# Design review: a helical minibinder against a four helix bundle protein

The starting design was a 64-residue minibinder that laid two helices against a helical face of its target, a four helix bundle protein from the Patescibacteria group. All structures and effects on binding described here came from computation rather than experiment.

Target: MKNYDIHERIFNFIVRVIEFSDKLPKTYTNLIILNQITRSVTSMGANDQEADGALTKKDFIHGFTLVRKEGKETVFWLRLIGKISLKQSKELEDLIKEGGEIVAIVSTIIKNTSKNNKLSK

Starting design: MSARERELIRQADEQHDKSNRLKDEILELAGEGGYDPEELGRLIDELRKAPDRWTELINQLHDL

Binder Lys23, Ile26 and Leu27 in helix 1, with Ile44 and Leu47 in helix 2, covered a hydrophobic patch formed by target Ile32, Phe76, Trp77 and Leu80. The binder's connecting loop reached target Ile84. Helix 2 continued across more polar ground, past target Glu73 and Lys69 to Lys58, Asp59 and His62.

Each mutant was compared with its parent, the best design so far, and a swap was kept only if predicted affinity rose.

## 1. Tyr35Gly

Binder Tyr35, in the loop, rested against target Ile84. With glycine there, predicted affinity fell. Gly35 made no lasting contact, and although binder Ala30 now met Ile84, it apparently could not replace the ring.

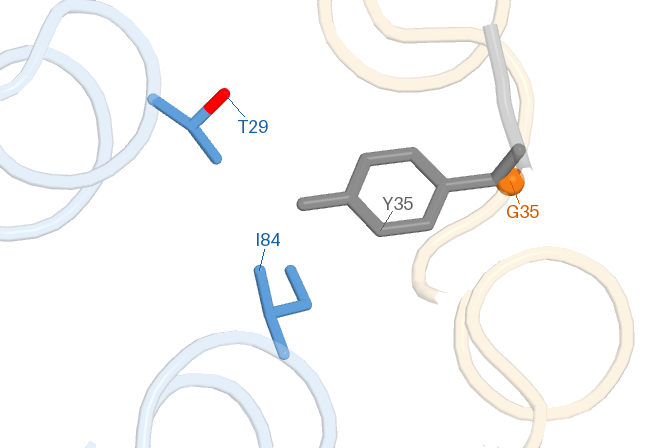
Tyr35Gly near target Thr29 and Ile84, with the old side chain in gray, the new residue in orange and target residues in blue. Dashes in these pictures mark polar contacts in a single prediction; the text goes by what most predictions agree on, which may be fewer bonds.

## 2. Lys23Leu

Binder Lys23 lay against target Phe76. Leucine sent predicted affinity sharply down. It still touched Phe76, but binder Arg48 and Pro51 lost target Gln36 and Glu73, respectively, suggesting that the swap disturbed how helix 2 sat.

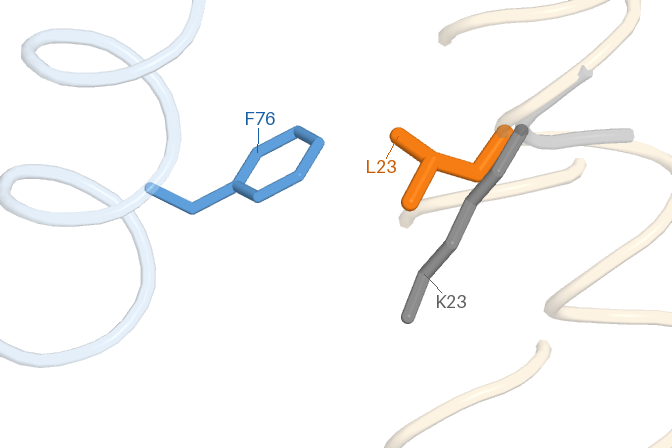
Lys23Leu beside target Phe76, with the old binder laid onto the new pose.

## 3. Tyr35Gln

Glutamine replaced the loop tyrosine that touched target Ile84. Predicted affinity dropped. Gln35 found no stable partner, and binder Arg48 lost target Gln36. A polar amide probably suited the isoleucine less than an aromatic ring did.

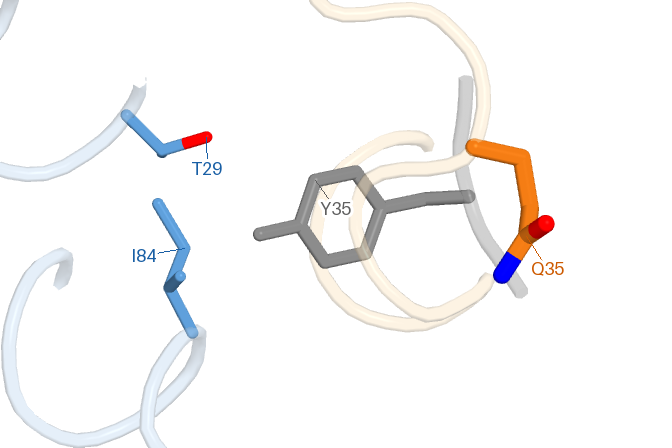
Tyr35Gln near target Thr29 and Ile84.

## 4. Leu40Tyr

Binder Leu40, early in helix 2, only grazed target Thr29 and Ile84. Tyrosine brought a large fall in predicted affinity. The mutant could not be placed reliably on the target, so crowding by the larger ring is only a possible explanation.

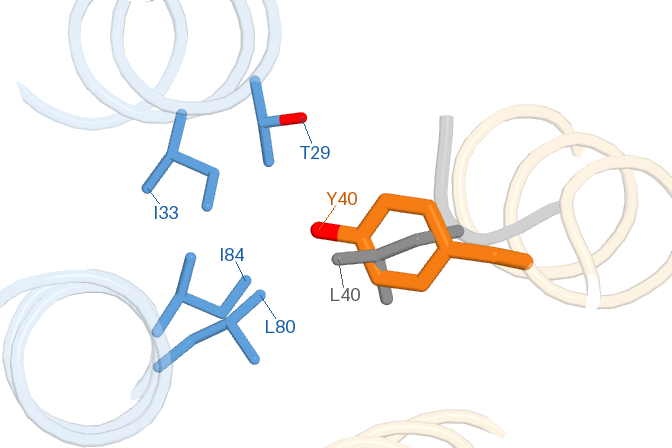
Leu40Tyr with target Thr29, Ile33, Leu80 and Ile84.

## 5. Lys49Ala

Binder Lys49, in helix 2, had no persistent contact with the target. Predicted affinity was essentially unchanged by alanine. Ala49 made no contact either, as expected for a position outside the interface, and the parent kept its lysine.

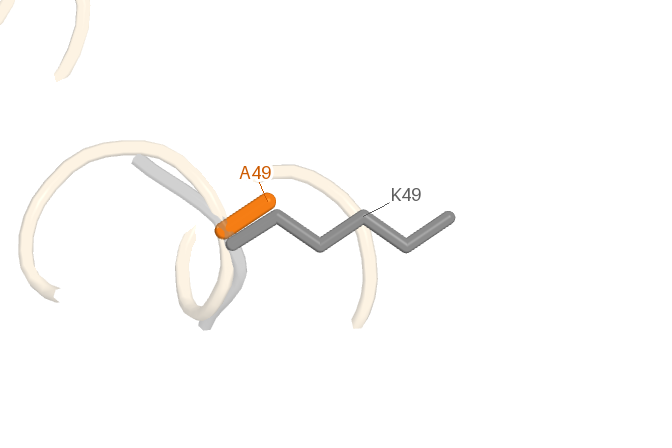
Lys49Ala, with no target residue close enough to draw.

## 6. Leu27Gly

In helix 1, binder Leu27 covered target Phe76 and Leu80. Predicted affinity fell steeply when its side chain was removed. Gly27 formed a backbone hydrogen bond to target Lys83 but lost both hydrophobic contacts, and glycine may also have loosened the helix.

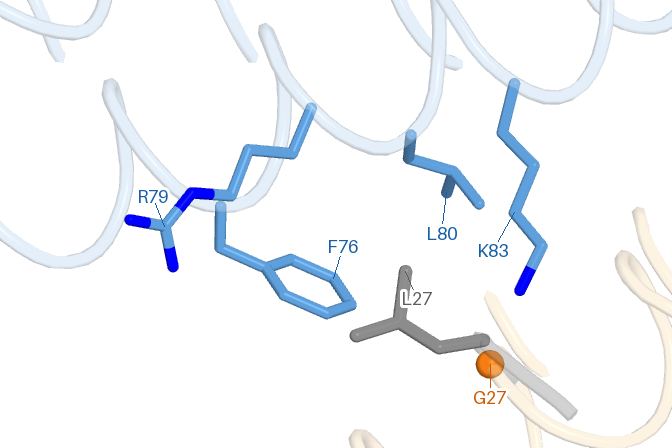
Leu27Gly with target Phe76, Arg79, Leu80 and Lys83.

## 7. Asp52Gly

Binder Asp52, in helix 2, just brushed target Arg39. This swap lowered predicted affinity. Gly52 held no target contact, and neighbouring Pro51 lost target Glu73. Greater helix flexibility, or the loss of a negative charge near Arg39, could account for it.

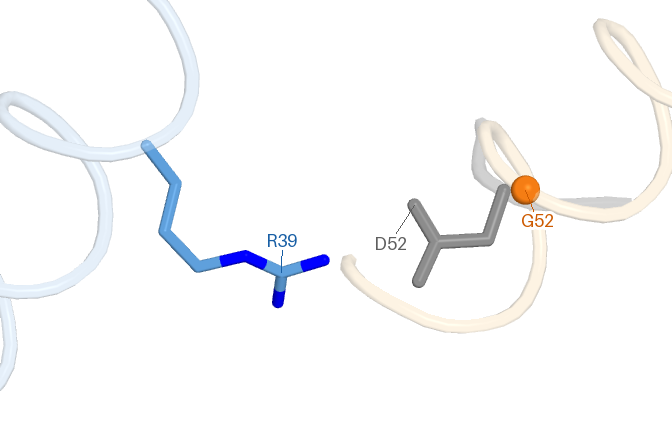
Asp52Gly near target Arg39.

## 8. Tyr35Arg

Arginine took the place of the loop tyrosine beside target Ile84. The mutant's predicted affinity fell. Like glycine and glutamine, arginine failed to settle against the target, which suggests that the ring supplied packing that length alone could not.

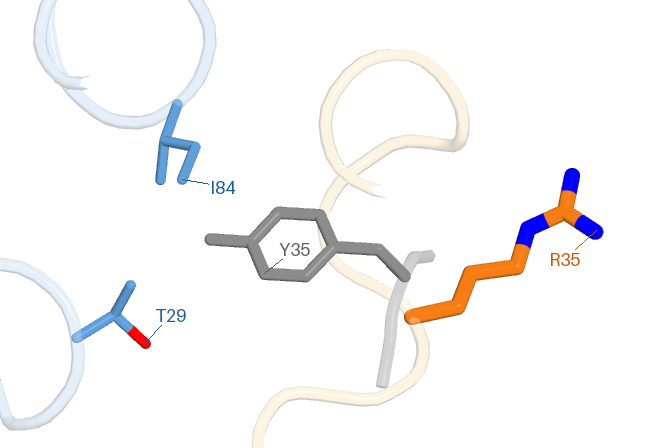
Tyr35Arg near target Thr29 and Ile84.

## 9. Leu27Pro

Binder Leu27, over target Phe76 and Leu80, became proline. A large drop in predicted affinity followed. Pro27 kept Phe76 and made a backbone hydrogen bond to target Lys83, but lost Leu80. Binder Ile26 left Phe76, while Ala30 gained target Ile84. As with glycine, reduced packing and a less stable helix were the likely costs.

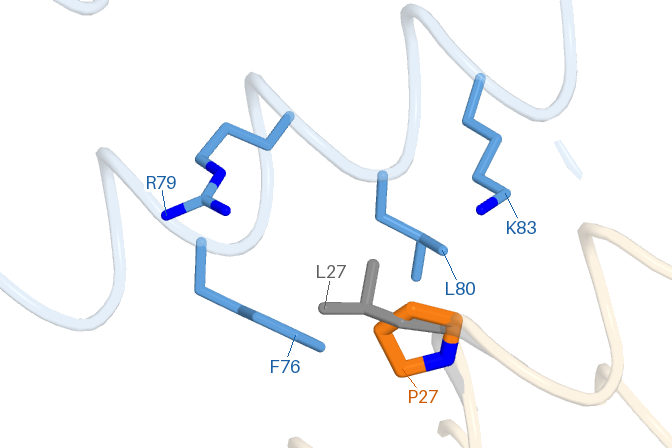
Leu27Pro with target Phe76, Arg79, Leu80 and Lys83.

## 10. Ile44His

Binder Ile44 nestled among target Ile32, Trp77 and Leu80. Histidine cut predicted affinity heavily. It retained Ile32 and Trp77 and reached target Gln36, but gave up Leu80. Its polar ring was probably a poor match for this hydrophobic site.

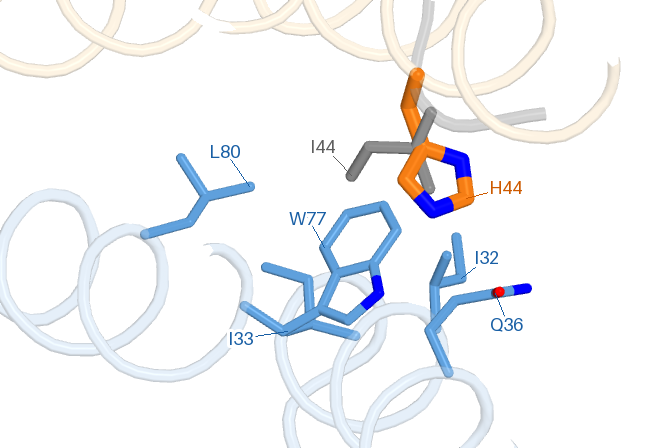
Ile44His among target Ile32, Ile33, Gln36, Trp77 and Leu80.

## 11. His16Asp

Binder His16, in helix 1, had no regular partner on the target. With aspartate, predicted affinity rose, and this mutant became the parent. Asp16 also lacked a lasting contact, though binder Ile44 gained target Gln36. The contacts do not clearly explain the rise; longer-range attraction to the target's lysines is one possibility.

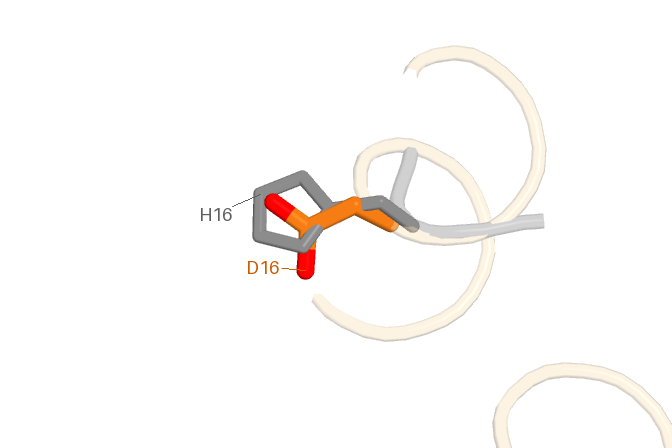
His16Asp, with no target residue close enough to draw.

## 12. His62Met

Binder His62, at the end of helix 2, touched target Lys58 and His62, with a hydrogen bond to Asp59 and a backbone hydrogen bond to Lys58. Predicted affinity fell sharply with methionine, which kept all of these except the Asp59 bond. That missing polar link was a likely cause. Elsewhere, binder Pro51 lost target Glu73, while binder Arg48 bonded to target Gln36 and pressed against the like-charged Arg39.

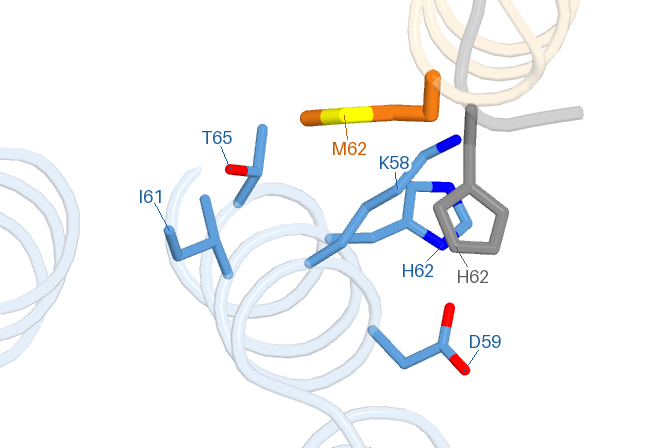
Binder His62Met with target Lys58, Asp59, Ile61, His62 and Thr65.

## 13. Trp54Glu

Binder Trp54, in helix 2, leaned on target Lys69. Glutamate reduced predicted affinity. It still touched Lys69, binder Pro51 gained a backbone hydrogen bond to that lysine, and binder Ile58 met target Thr65 and Leu66. Even a complementary charge seemingly could not replace the broad indole surface.

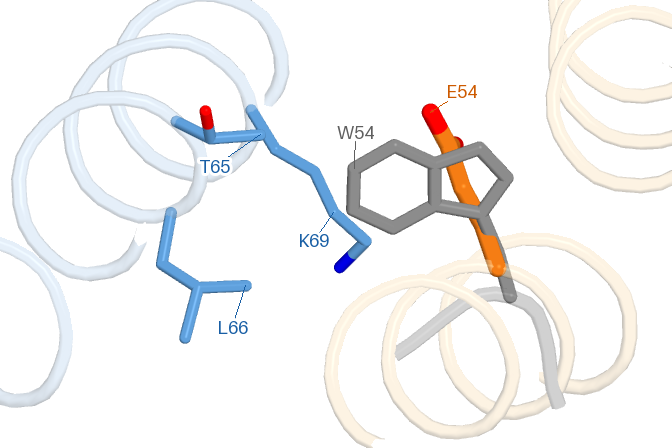
Trp54Glu beside target Thr65, Leu66 and Lys69.

## 14. His62Ser

Serine replaced the binder histidine that engaged target Lys58, Asp59 and His62. The fall in predicted affinity was large. Ser62 kept the backbone bond to Lys58 and touched target His62, but lost the Lys58 packing and the Asp59 bond, probably because it was too short. Binder Arg48 also came close to target Arg39.

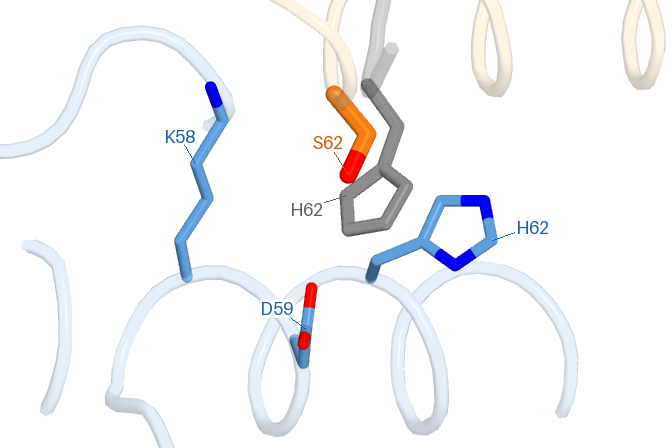
Binder His62Ser with target Lys58, Asp59 and His62.

## 15. Lys23Tyr

Binder Lys23, against target Phe76, became tyrosine. Predicted affinity declined. The ring touched Phe76, but binder Leu47 lost that residue and Pro51 lost target Glu73. Binder Trp54 gained target Leu66, and Arg48 neared target Arg39. As with leucine, keeping Phe76 was not enough, so the lysine's charge may have mattered.

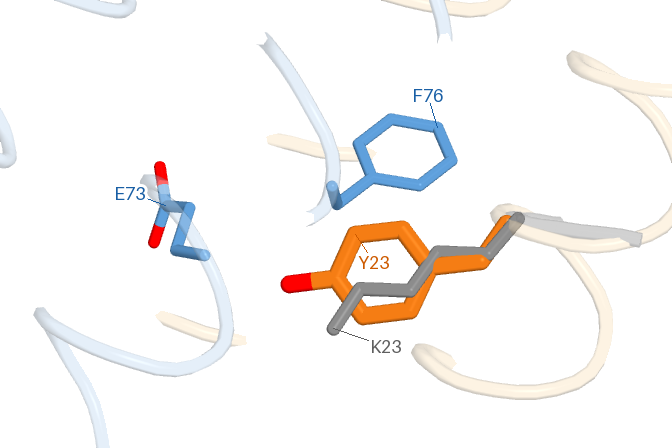
Lys23Tyr beside target Glu73 and Phe76.

## 16. Leu40Asp

Aspartate replaced binder Leu40, which lightly touched target Thr29 and Ile84. Predicted affinity went down. Asp40 made no stable contact, and binder Ile44 lost target Gln36, while binder Leu27 and Ala30 reached target Arg79 and Lys83, respectively. Together with the tyrosine mutant, this suggested that a medium-sized nonpolar residue helped seat the binder.

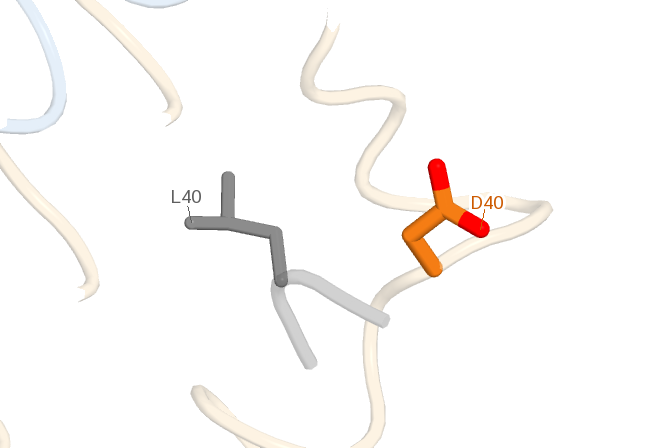
Leu40Asp, with the old binder laid onto the new pose and no target residue close enough to draw.

## 17. Pro51His

Binder Pro51, midway along helix 2, sat against target Glu73. Histidine raised predicted affinity greatly, and the mutant, still carrying Asp16, became the parent. His51 lay against target Lys69 and hydrogen-bonded to Glu70. Binder Asp16 now formed a salt bridge with Lys69, and Arg48 bonded to target Gln36 despite approaching the positive Arg39. The new polar contacts probably helped, as may the removal of a proline from within a helix.

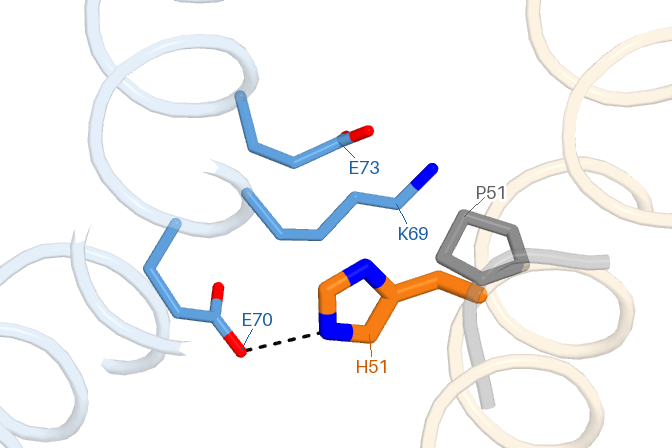
Pro51His with target Lys69, Glu70 and Glu73.

## 18. Lys23Leu

In the new parent, binder Lys23 both touched target Phe76 and formed a salt bridge with Glu73. Retesting leucine lowered predicted affinity. Leu23 kept only Phe76, and although binder His51 gained a hydrogen bond to Glu73, binder Leu27 lost target Leu80 and Leu47 lost Phe76. The lysine appeared to supply a useful charge while supporting nearby packing.

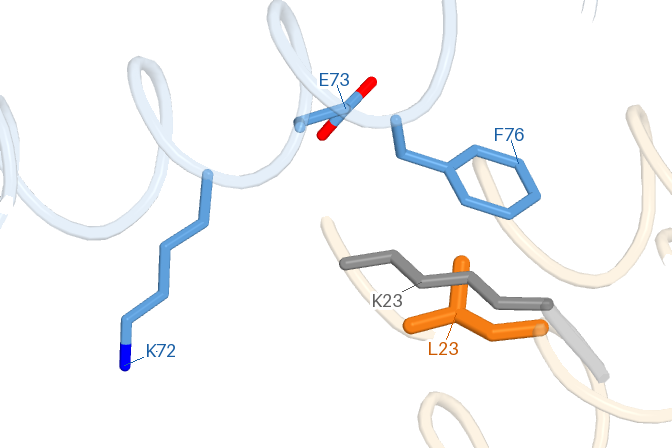
Lys23Leu with target Lys72, Glu73 and Phe76.

## 19. His62Arg

Arginine replaced binder His62, the partner of target Lys58, Asp59 and His62. Predicted affinity held about level, so the parent stayed. Arg62 lost the Lys58 packing but kept that backbone bond and the contact with target His62, and formed salt bridges with target Glu50 and Asp59. Unlike methionine and serine, it still engaged Asp59, which may be why it was tolerated.

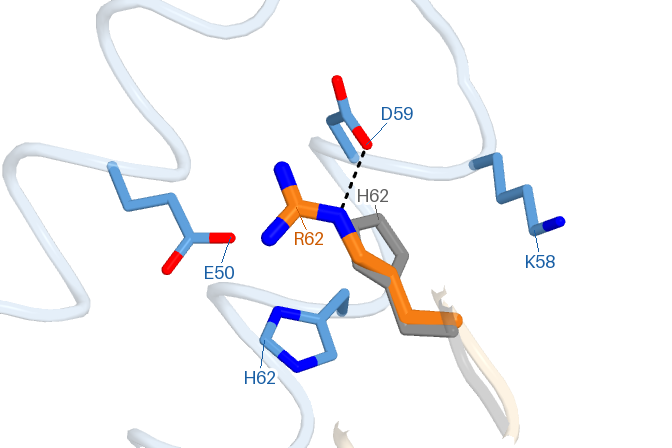
Binder His62Arg with target Glu50, Lys58, Asp59 and His62.

## The final design and what the target wants

The best design was His16Asp/Pro51His, with predicted affinity far above the start and a confidently modelled interface.

Final design: MSARERELIRQADEQDDKSNRLKDEILELAGEGGYDPEELGRLIDELRKAHDRWTELINQLHDL

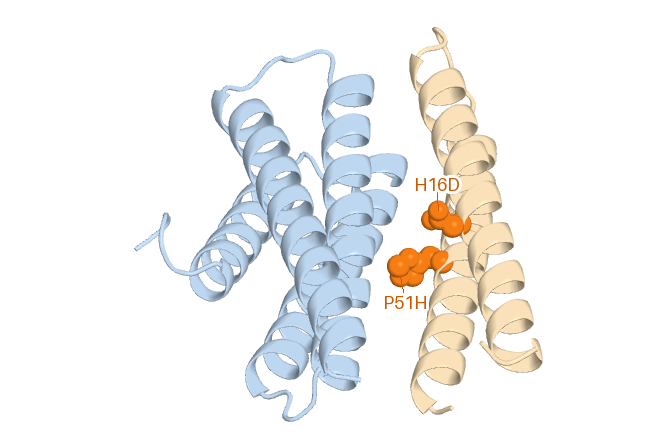
The whole final complex, with the target in pale blue, the binder in pale orange and the His16Asp/Pro51His side chains as orange spheres.

The predictions favor hydrophobic cover over target Ile32, Phe76, Trp77 and Leu80. Binder Leu27 and Ile44 were costly to replace, and Ile26 and Leu47 shared the patch but went untested. At its edge, the preferred binder residues were an aromatic ring at position 35 and a medium-sized nonpolar side chain at 40.

Along the polar stretch, the predictions favor matched partners: binder Lys23 for target Glu73, binder His51 for target Glu70, and binder Asp16 for target Lys69, with the broad ring of binder Trp54 alongside. Binder position 62 did best with histidine or arginine, both able to bond to target Asp59.

The modelled results argue against glycine or proline in the helices at the interface, polar side chains in the hydrophobic patch, a bulky ring or an acid at position 40, and neutral replacements for Lys23. New contacts alone were a poor guide, since several mutants gained some while their predicted affinity fell.